# Tuning a nanobody against arsenate reductase

The target is an arsenate reductase from Pseudomonadota, a member of a family known for converting arsenate to arsenite. The nanobody's site on it spans a helix, a neighbouring strand and the adjoining loops.

Target sequence: MSTVKIYGIKACDTMKKALTWLESHDIDFEFHDYKKTPIDEQSLEDWLSQVPWDELINKRGTTWRKLSDEDKSDIDNAKAIRLIQSNNSMIKRPVLKIDNQIHLGFKADSYAHLFETND

Starting nanobody: QVQLVESGGGLVQAGGSLRLSCAASGFTDDLDPSHWYRQAPGKEREWVAAIWFYDGVTHYADSVKGRFTISRDNAKNTVYLQMNSLKPEDTAVYYCNVRDYYTGGPPKKYWGQGTQVTVSA

Predicted structure:
């Protein structure tokens, strides 16, 4: 039995698409809202062991764009964690965790492949 | 405590229309989205539609797109399903459901008792 947890911000359009997809396909999951509970450092360390920091950070958002040139330079995992902990809105959403593996973003076709099961 | 009551079901000829209602009581403004599901005899419950009320985003199962419209009246705390161009395969008990996404756990789900829709050939 796989453990499914989805992370994000409920008000985000892409997050709503993902939540609705999961509900419409009867997937059991837990939901973590970054606005209600900040993501902890242990979780960020685990995620950055699986994906590069520049795939995890949402560079399309205003929070990233408002960072100084100094903040944006020479980013390693430790600096990425500090930046994200200062503002969880910089994390891409959704982050879908199946057991210990994370998957970034939402596309219906990608989710369909992830949750296909043998009958 | 949250209570959901569906109404508006009945017998209708193919090609006809029905409007289902789901009246909610005892809930907070944080309950969003609302869903409709249906279950035909001998089949598994199937998802029909969803609405995220505060931004008006709606989603539909492929089998009902273009024929069904989900909506909500916040002042009446009621979700609607307008069903047009009904087909015999739409025959089912229709259930409304509302989600409460609680951080760190499974989403809370609140279900109604259902309303029967029967579409005759």
């Amino acid at each position: 039995m796989s453990t499914v947890k989805i992370y994000g911000i409920k008000a985000c359009d892409t997050m709503k698409k993902a939540l609705t997809w999961l509900e419409s396909h009867d997937i059991d999951f837990e939901f973590h809202d970054y606005k209600k509970t900040p993501i902890d450092e242990q979780s960020l360390e685990d995620w950055l062991s699986q994906v590069p920091w520049d795939e995890l950070i949402n560079k399309r958002g205003t929070t990233w764009r408002k960072l100084s040139d100094e903040d944006k330079s020479d980013i390693d995992n430790a600096k990425a964690i500090r930046l994200i902990q200062s503002n969880n809105s910089m994390i891409k959403r959704p982050v879908l965790k199946i057991d210990n593996q994370i998957h970034l973003g939402f596309k219906a076709d990608s989710y369909a492949h992830l949750f296909e099961t043998n009958d | 405590q949250v209570q959901l009551v569906e109404s508006g079901g009945g017998l209708v000829q193919a090609g006809g229309s029905l409007r289902l209602s789901c009246a909610a009581s005892g809930f907070t403004d944080d309950l969003d989205p609302s869903h409709w599901y249906r279950q035909a005899p001998g089949k598994e419950r199937e998802w029909v539609a969803a609405i995220w009320f505060y931004d008006g985003v709606t989603h539909y199962a492929d089998s009902v797109k273009g024929r069904f419209t989900i909506s909500r009246d916040n002042a009446k705390n009621t979700v609607y399903l307008q069903m047009n161009s009904l087909k015999p395969e739409d025959t089912a008990v229709y259930y409304c459901n509302v989600r409460d996404y609680y951080t760190g756990g499974p989403p809370k789900k609140y279900w109604g008792q259902g309303t029967q829709v029967t579409v005759s050939a």

Residues are numbered sequentially along each chain, without an antibody numbering scheme. The target's helix presents Asp13, Lys16, Leu19, Thr20 and Glu23, with Lys10 in the loop before it, while the strand runs from Glu30 to Asp33. The nanobody's CDR2 faces the helix, CDR3 follows the strand, and CDR1 approaches Lys10.

All structures and outcomes here come from computation, and none has been measured. Each variant adds one substitution to the current lead, the best design up to that point.

## CDR2 against the helix

With W52Y, the binder is predicted to fall far short of the starting design. The original Trp52 rests against the target's Lys10, Lys16 and Leu19 and hydrogen-bonds to Thr20. Tyrosine is also aromatic, but the variant cannot be placed reliably on the target. Its single ring may be unable to cover that surface while supplying the same bond.

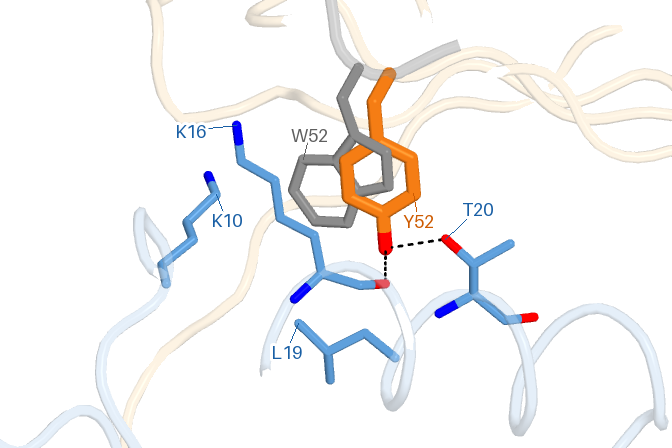
W52Y near the target's Lys10, Lys16, Leu19 and Thr20, with the old side chain in gray, the new one in orange and target residues in blue. Each close-up shows one of several predicted models, with close polar atoms joined by dashes; the text follows the consensus of the predictions, so the two can differ.

Once W52R is made, the predicted interaction is severely undermined. Again no dependable binding geometry emerges. Arginine lacks the broad ring system, and it would bring a positive charge close to two target lysines.

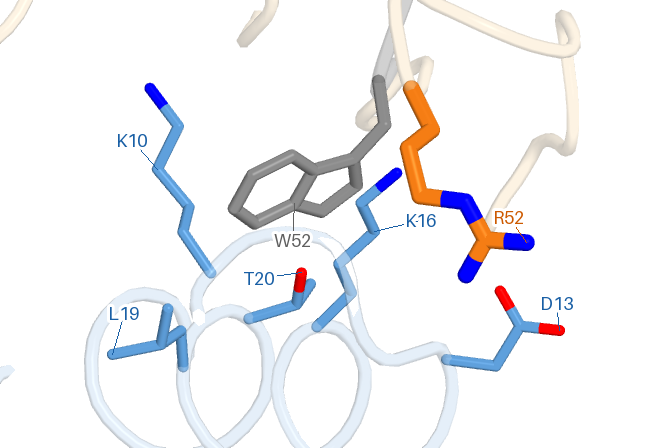
W52R laid onto the starting pose, near the target's Lys10, Asp13, Lys16, Leu19 and Thr20.

In the W52Q variant, modelled recognition is far poorer, and the placement is equally uncertain. Glutamine can donate a hydrogen bond but offers little nonpolar surface. Taken together, these replacements suggest that tryptophan's size and shape matter, and Trp52 stays.

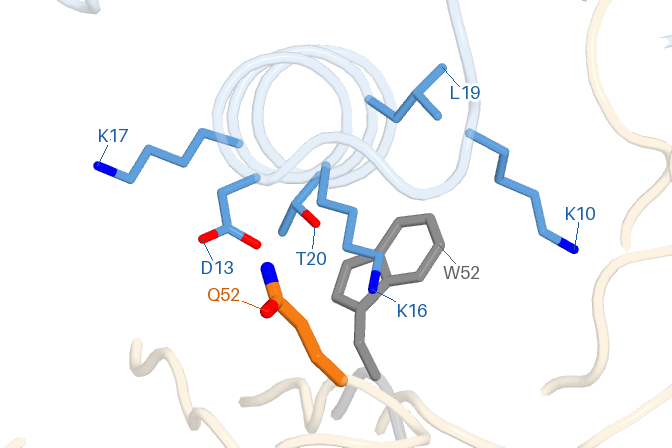
W52Q laid onto the starting pose, near the target's Lys10, Lys16, Leu19 and Thr20.

## The strand edge and the Lys10 loop

With G105R, the binder is predicted to perform much like the starting design. Gly105 in CDR3 forms a backbone-to-backbone hydrogen bond with the target's Phe31, and arginine keeps it. The binder also gains contacts from Asp32 to the target's Lys10 and from Thr103 to its Thr37, but with no net benefit, so the substitution is not kept.

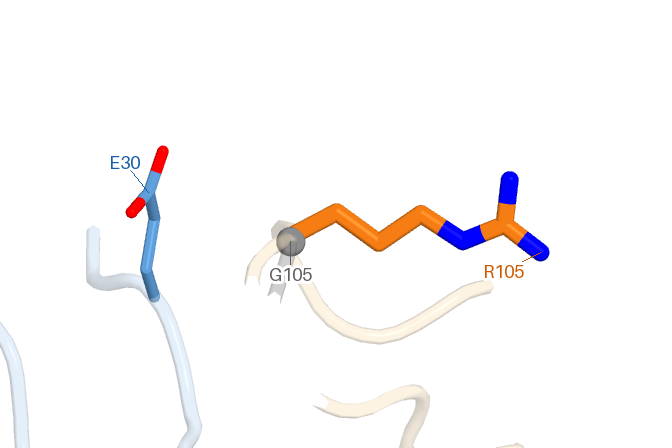
G105R beside the target's Glu30.

Once P33N is made, the computed interaction is strengthened. Neither proline nor asparagine at this CDR1 position makes steady contact with the target. Next door, however, the binder's Asp32 now lies against the target's Lys10 and forms a salt bridge with it. The binder's His35 also gains contact with Thr20, while Trp52 loses touch with Lys10.

Proline restricts the backbone, so removing it may let the loop settle where Asp32 can reach its partner. This variant becomes the current lead.

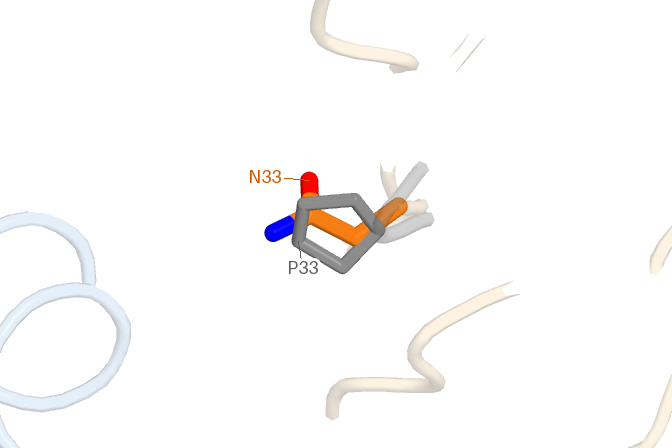
P33N, with no target residue close enough to be drawn.

In the G105D variant, predicted recognition is poorer. The backbone bond to the target's Phe31 disappears, and the aspartate only grazes Glu30 and Phe31. The binder's Tyr101 also loses its contacts with Lys10 and Leu19. Repulsion from the target's Glu30 could be displacing CDR3, which would fit the tolerance of arginine here.

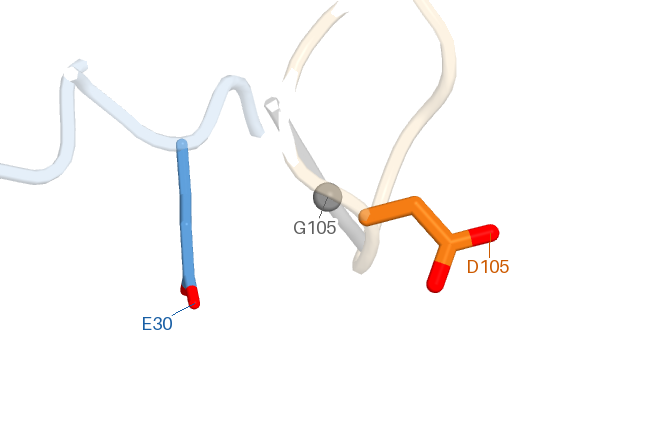
G105D beside the target's Glu30.

With D32N, the binder is predicted to underperform the current lead. Asparagine is nearly the same shape as aspartate but has no charge, and the salt bridge to the target's Lys10 fades to a glancing contact. A new contact between the binder's Thr103 and the target's Asp33 does not compensate. This supports the idea that the bridge helped the P33N variant.

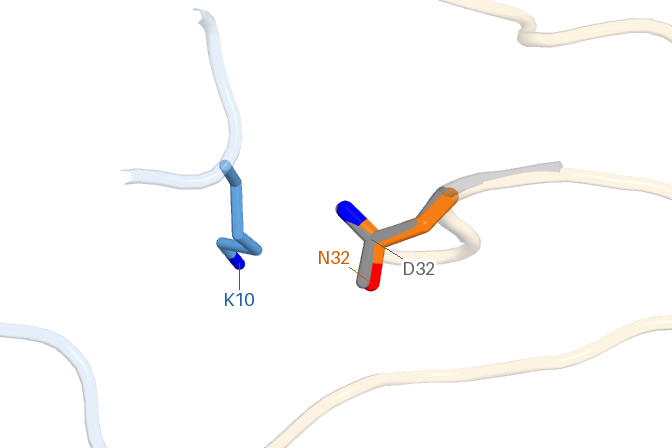
D32N beside the target's Lys10.

## Around Asp13 and Lys16

Once V57M is made, the modelled interaction is stronger. Val57 in CDR2 hardly reaches the target's Lys16, whereas methionine lies against both Asp13 and Lys16. Charged residues have nonpolar carbons behind their tips, and a long, flexible side chain can plausibly cover these. Met57 joins Asn33 in the current lead.

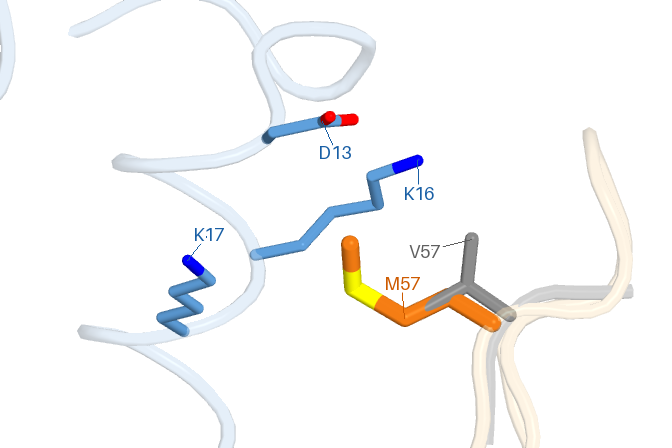
V57M near the target's Asp13, Lys16 and Lys17.

In the Y54D variant, recognition is predicted to be better. Tyr54 has no lasting contact with the target, but the aspartate forms a salt bridge with Lys16. That lysine now has two acidic partners on the binder, Asp54 and Asp55, as well as nonpolar cover from Trp52 and Met57. Asp54 is carried forward too.

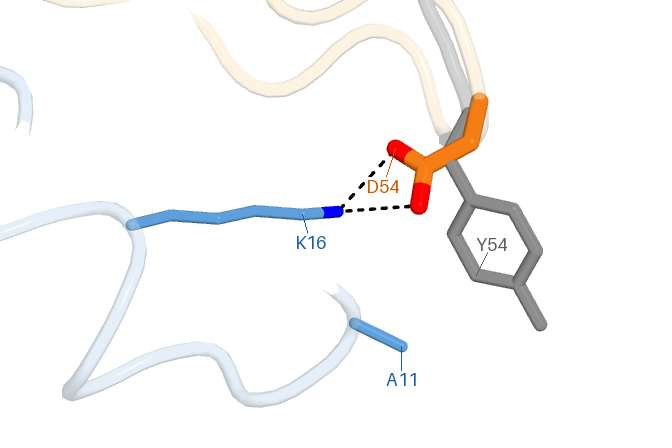
Y54D near the target's Ala11 and Lys16.

With D55S, the binder is expected to perform like the current lead. Asp55 bridges to the target's Lys16 but also sits close to its like-charged Asp13. Serine gives up both the attraction and the repulsion, which may roughly cancel. The binder's Tyr101 also slips from Lys10 at no evident cost. The lead keeps Asp55.

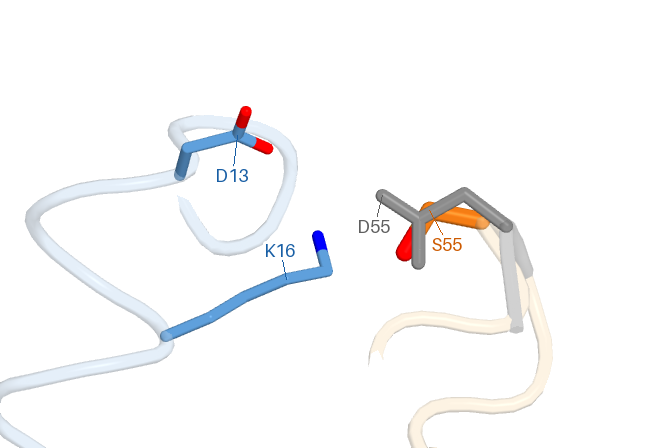
D55S near the target's Asp13 and Lys16.

## CDR3 along the strand

Once P106R is made, the predicted interaction is preserved. Pro106 only brushes the target's Phe29 and Glu30 in the current lead. Arginine adds a faint contact with Asp28 but forms no salt bridge, despite the nearby acids. Meanwhile, the binder's Thr103 shifts its packing from Thr37 to Asp33. The lead is unchanged.

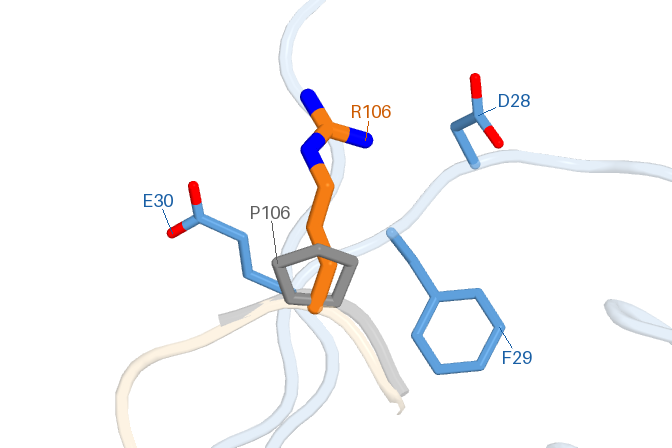
P106R near the target's Asp28, Phe29 and Glu30.

In the T103D variant, computed recognition is intact. Thr103 nestles against the target's His32 and Thr37 and hydrogen-bonds to the backbone of Asp33. Aspartate keeps that bond, lies against Asp33 and Lys36 instead, and hydrogen-bonds to Thr37, while the binder's Tyr101 loses its packing with Lys10. This looks like an even trade, and the threonine stays.

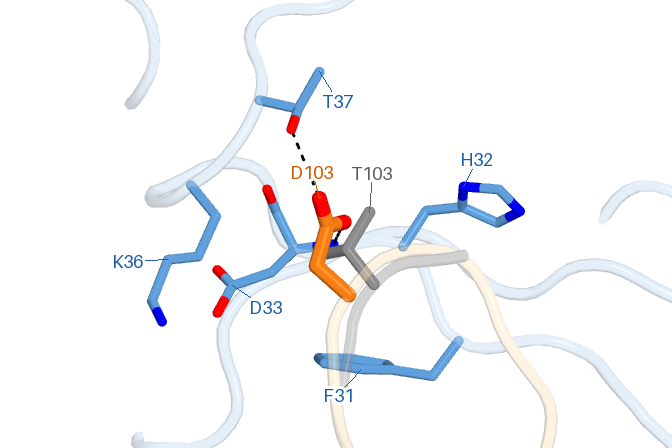
T103D near the target's His32, Asp33, Lys36 and Thr37.

## The edges of CDR2 and CDR3

With D55R, the binder is predicted to match the current lead. Reversing the charge reverses the partners: arginine bridges to the target's Asp13 and now has Lys16 as its like-charged neighbour. It also hydrogen-bonds to the backbone of Ala11, while the binder's Tyr101 loses its packing with Lys10. Acidic, neutral and basic residues all fare alike here, probably because the position lies between opposite charges. Asp55 remains.

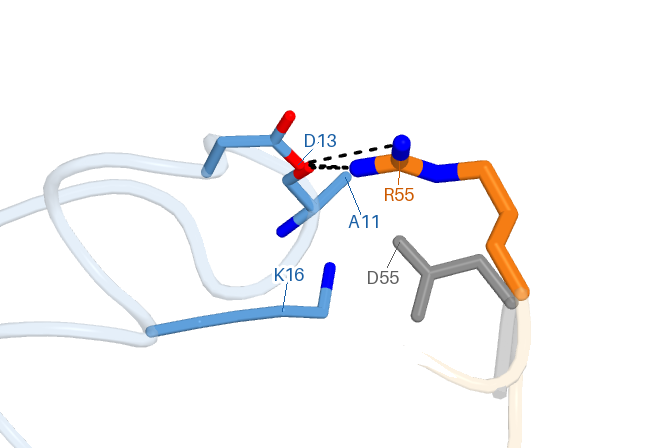
D55R near the target's Ala11, Asp13 and Lys16.

Once Y102R is made, the modelled interaction holds at about the same level. Tyrosine and arginine both just skim the target's Phe31, so there seems little to gain or lose. The binder's Thr103 exchanges its packing against His32 and Thr37 for Asp33. The substitution is not adopted.

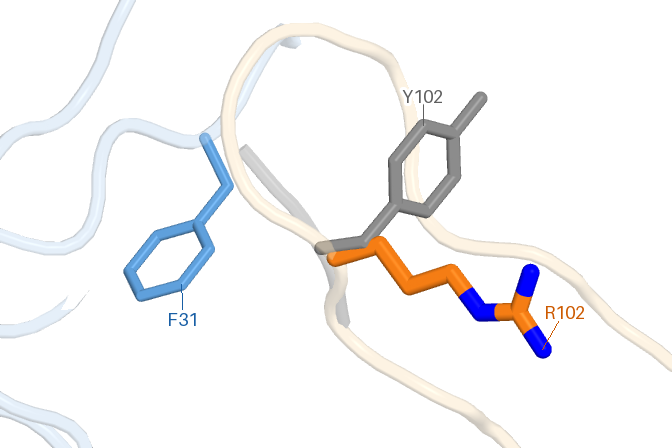
Y102R beside the target's Phe31.

In the D54Q variant, predicted recognition is about the same. The salt bridge to the target's Lys16 becomes a hydrogen bond, and the binder's Tyr101 again loses its packing with Lys10. The earlier gain over tyrosine may therefore come from giving Lys16 a well-placed polar partner, charged or not. The lead retains Asp54.

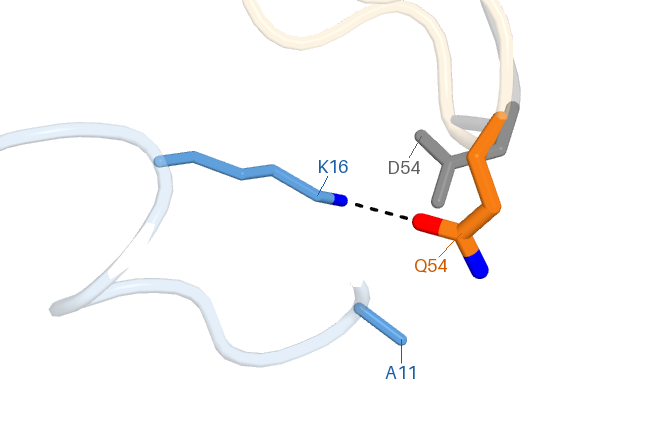
D54Q near the target's Ala11 and Lys16.

With G105W, the binder is predicted to fall behind the current lead. Tryptophan spreads over the target's Asp28, Phe29 and Glu30, but the backbone bond to Phe31 is lost, along with the packing of the binder's Thr103 against His32 and Thr37. Both residues that break this bond, aspartate and tryptophan, fare worse, whereas arginine keeps it and breaks even. Backbone pairing appears to be worth more than the extra surface.

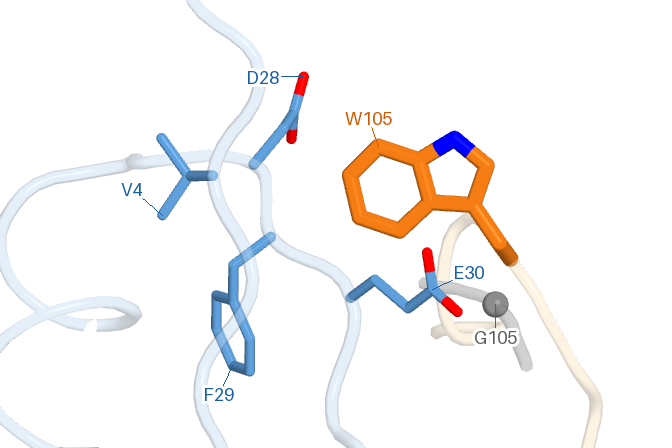
G105W near the target's Asp28, Phe29 and Glu30.

Once Y102V is made, the interaction is expected to be preserved. Valine, like tyrosine, makes only slight contact with the target's Phe31, and the binder's Thr103 moves from Thr37 toward Asp33 and Lys36. Position 102 seems to contribute little through its side chain, and the lead stays as it is.

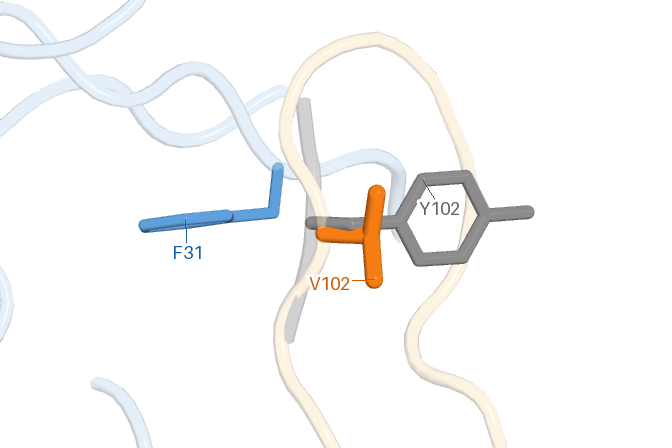
Y102V beside the target's Phe31.

## The assembled interface

The best design carries P33N/Y54D/V57M. Its interface is modelled with confidence, and it is predicted to bind far better than the starting nanobody.

Final nanobody: QVQLVESGGGLVQAGGSLRLSCAASGFTDDLDNSHWYRQAPGKEREWVAAIWFDDGMTHYADSVKGRFTISRDNAKNTVYLQMNSLKPEDTAVYYCNVRDYYTGGPPKKYWGQGTQVTVSA

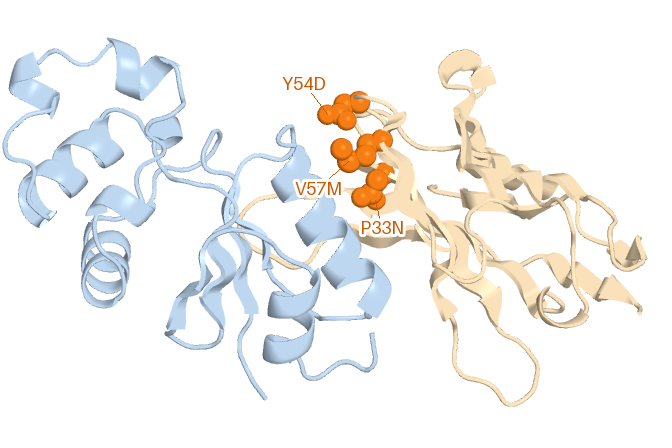
The final complex, with the target in pale blue, the binder in pale orange and the side chains that differ from the start as orange spheres.

## What this target wants from a binder

On the helix, the predictions favor tryptophan at binder position 52, covering the target's Lys16 and Leu19 and bonding to Thr20. Around it they favor a long nonpolar side chain such as methionine at 57 and an aspartate or glutamine at 54 to meet Lys16. The target's Lys10 is best served by an acid at binder position 32, with asparagine preferred to proline at 33.

On the strand, the predictions favor keeping the backbone bonds from the binder's Gly104 and Gly105 to the target's Phe31. The final model also places the binder's Tyr101 against Leu19, Phe29 and Phe31, and shows salt bridges from its Arg99 and Lys109 to Glu23 and from its Arg45 to Asp26. These binder residues were never varied, so their importance is untested.

Binder positions 55, 102, 103 and 106 tolerate the substitutions tried, without a predicted gain. The changes to avoid are replacing Trp52, neutralizing Asp32, and putting a residue at 105, such as aspartate or tryptophan, that costs the backbone pairing.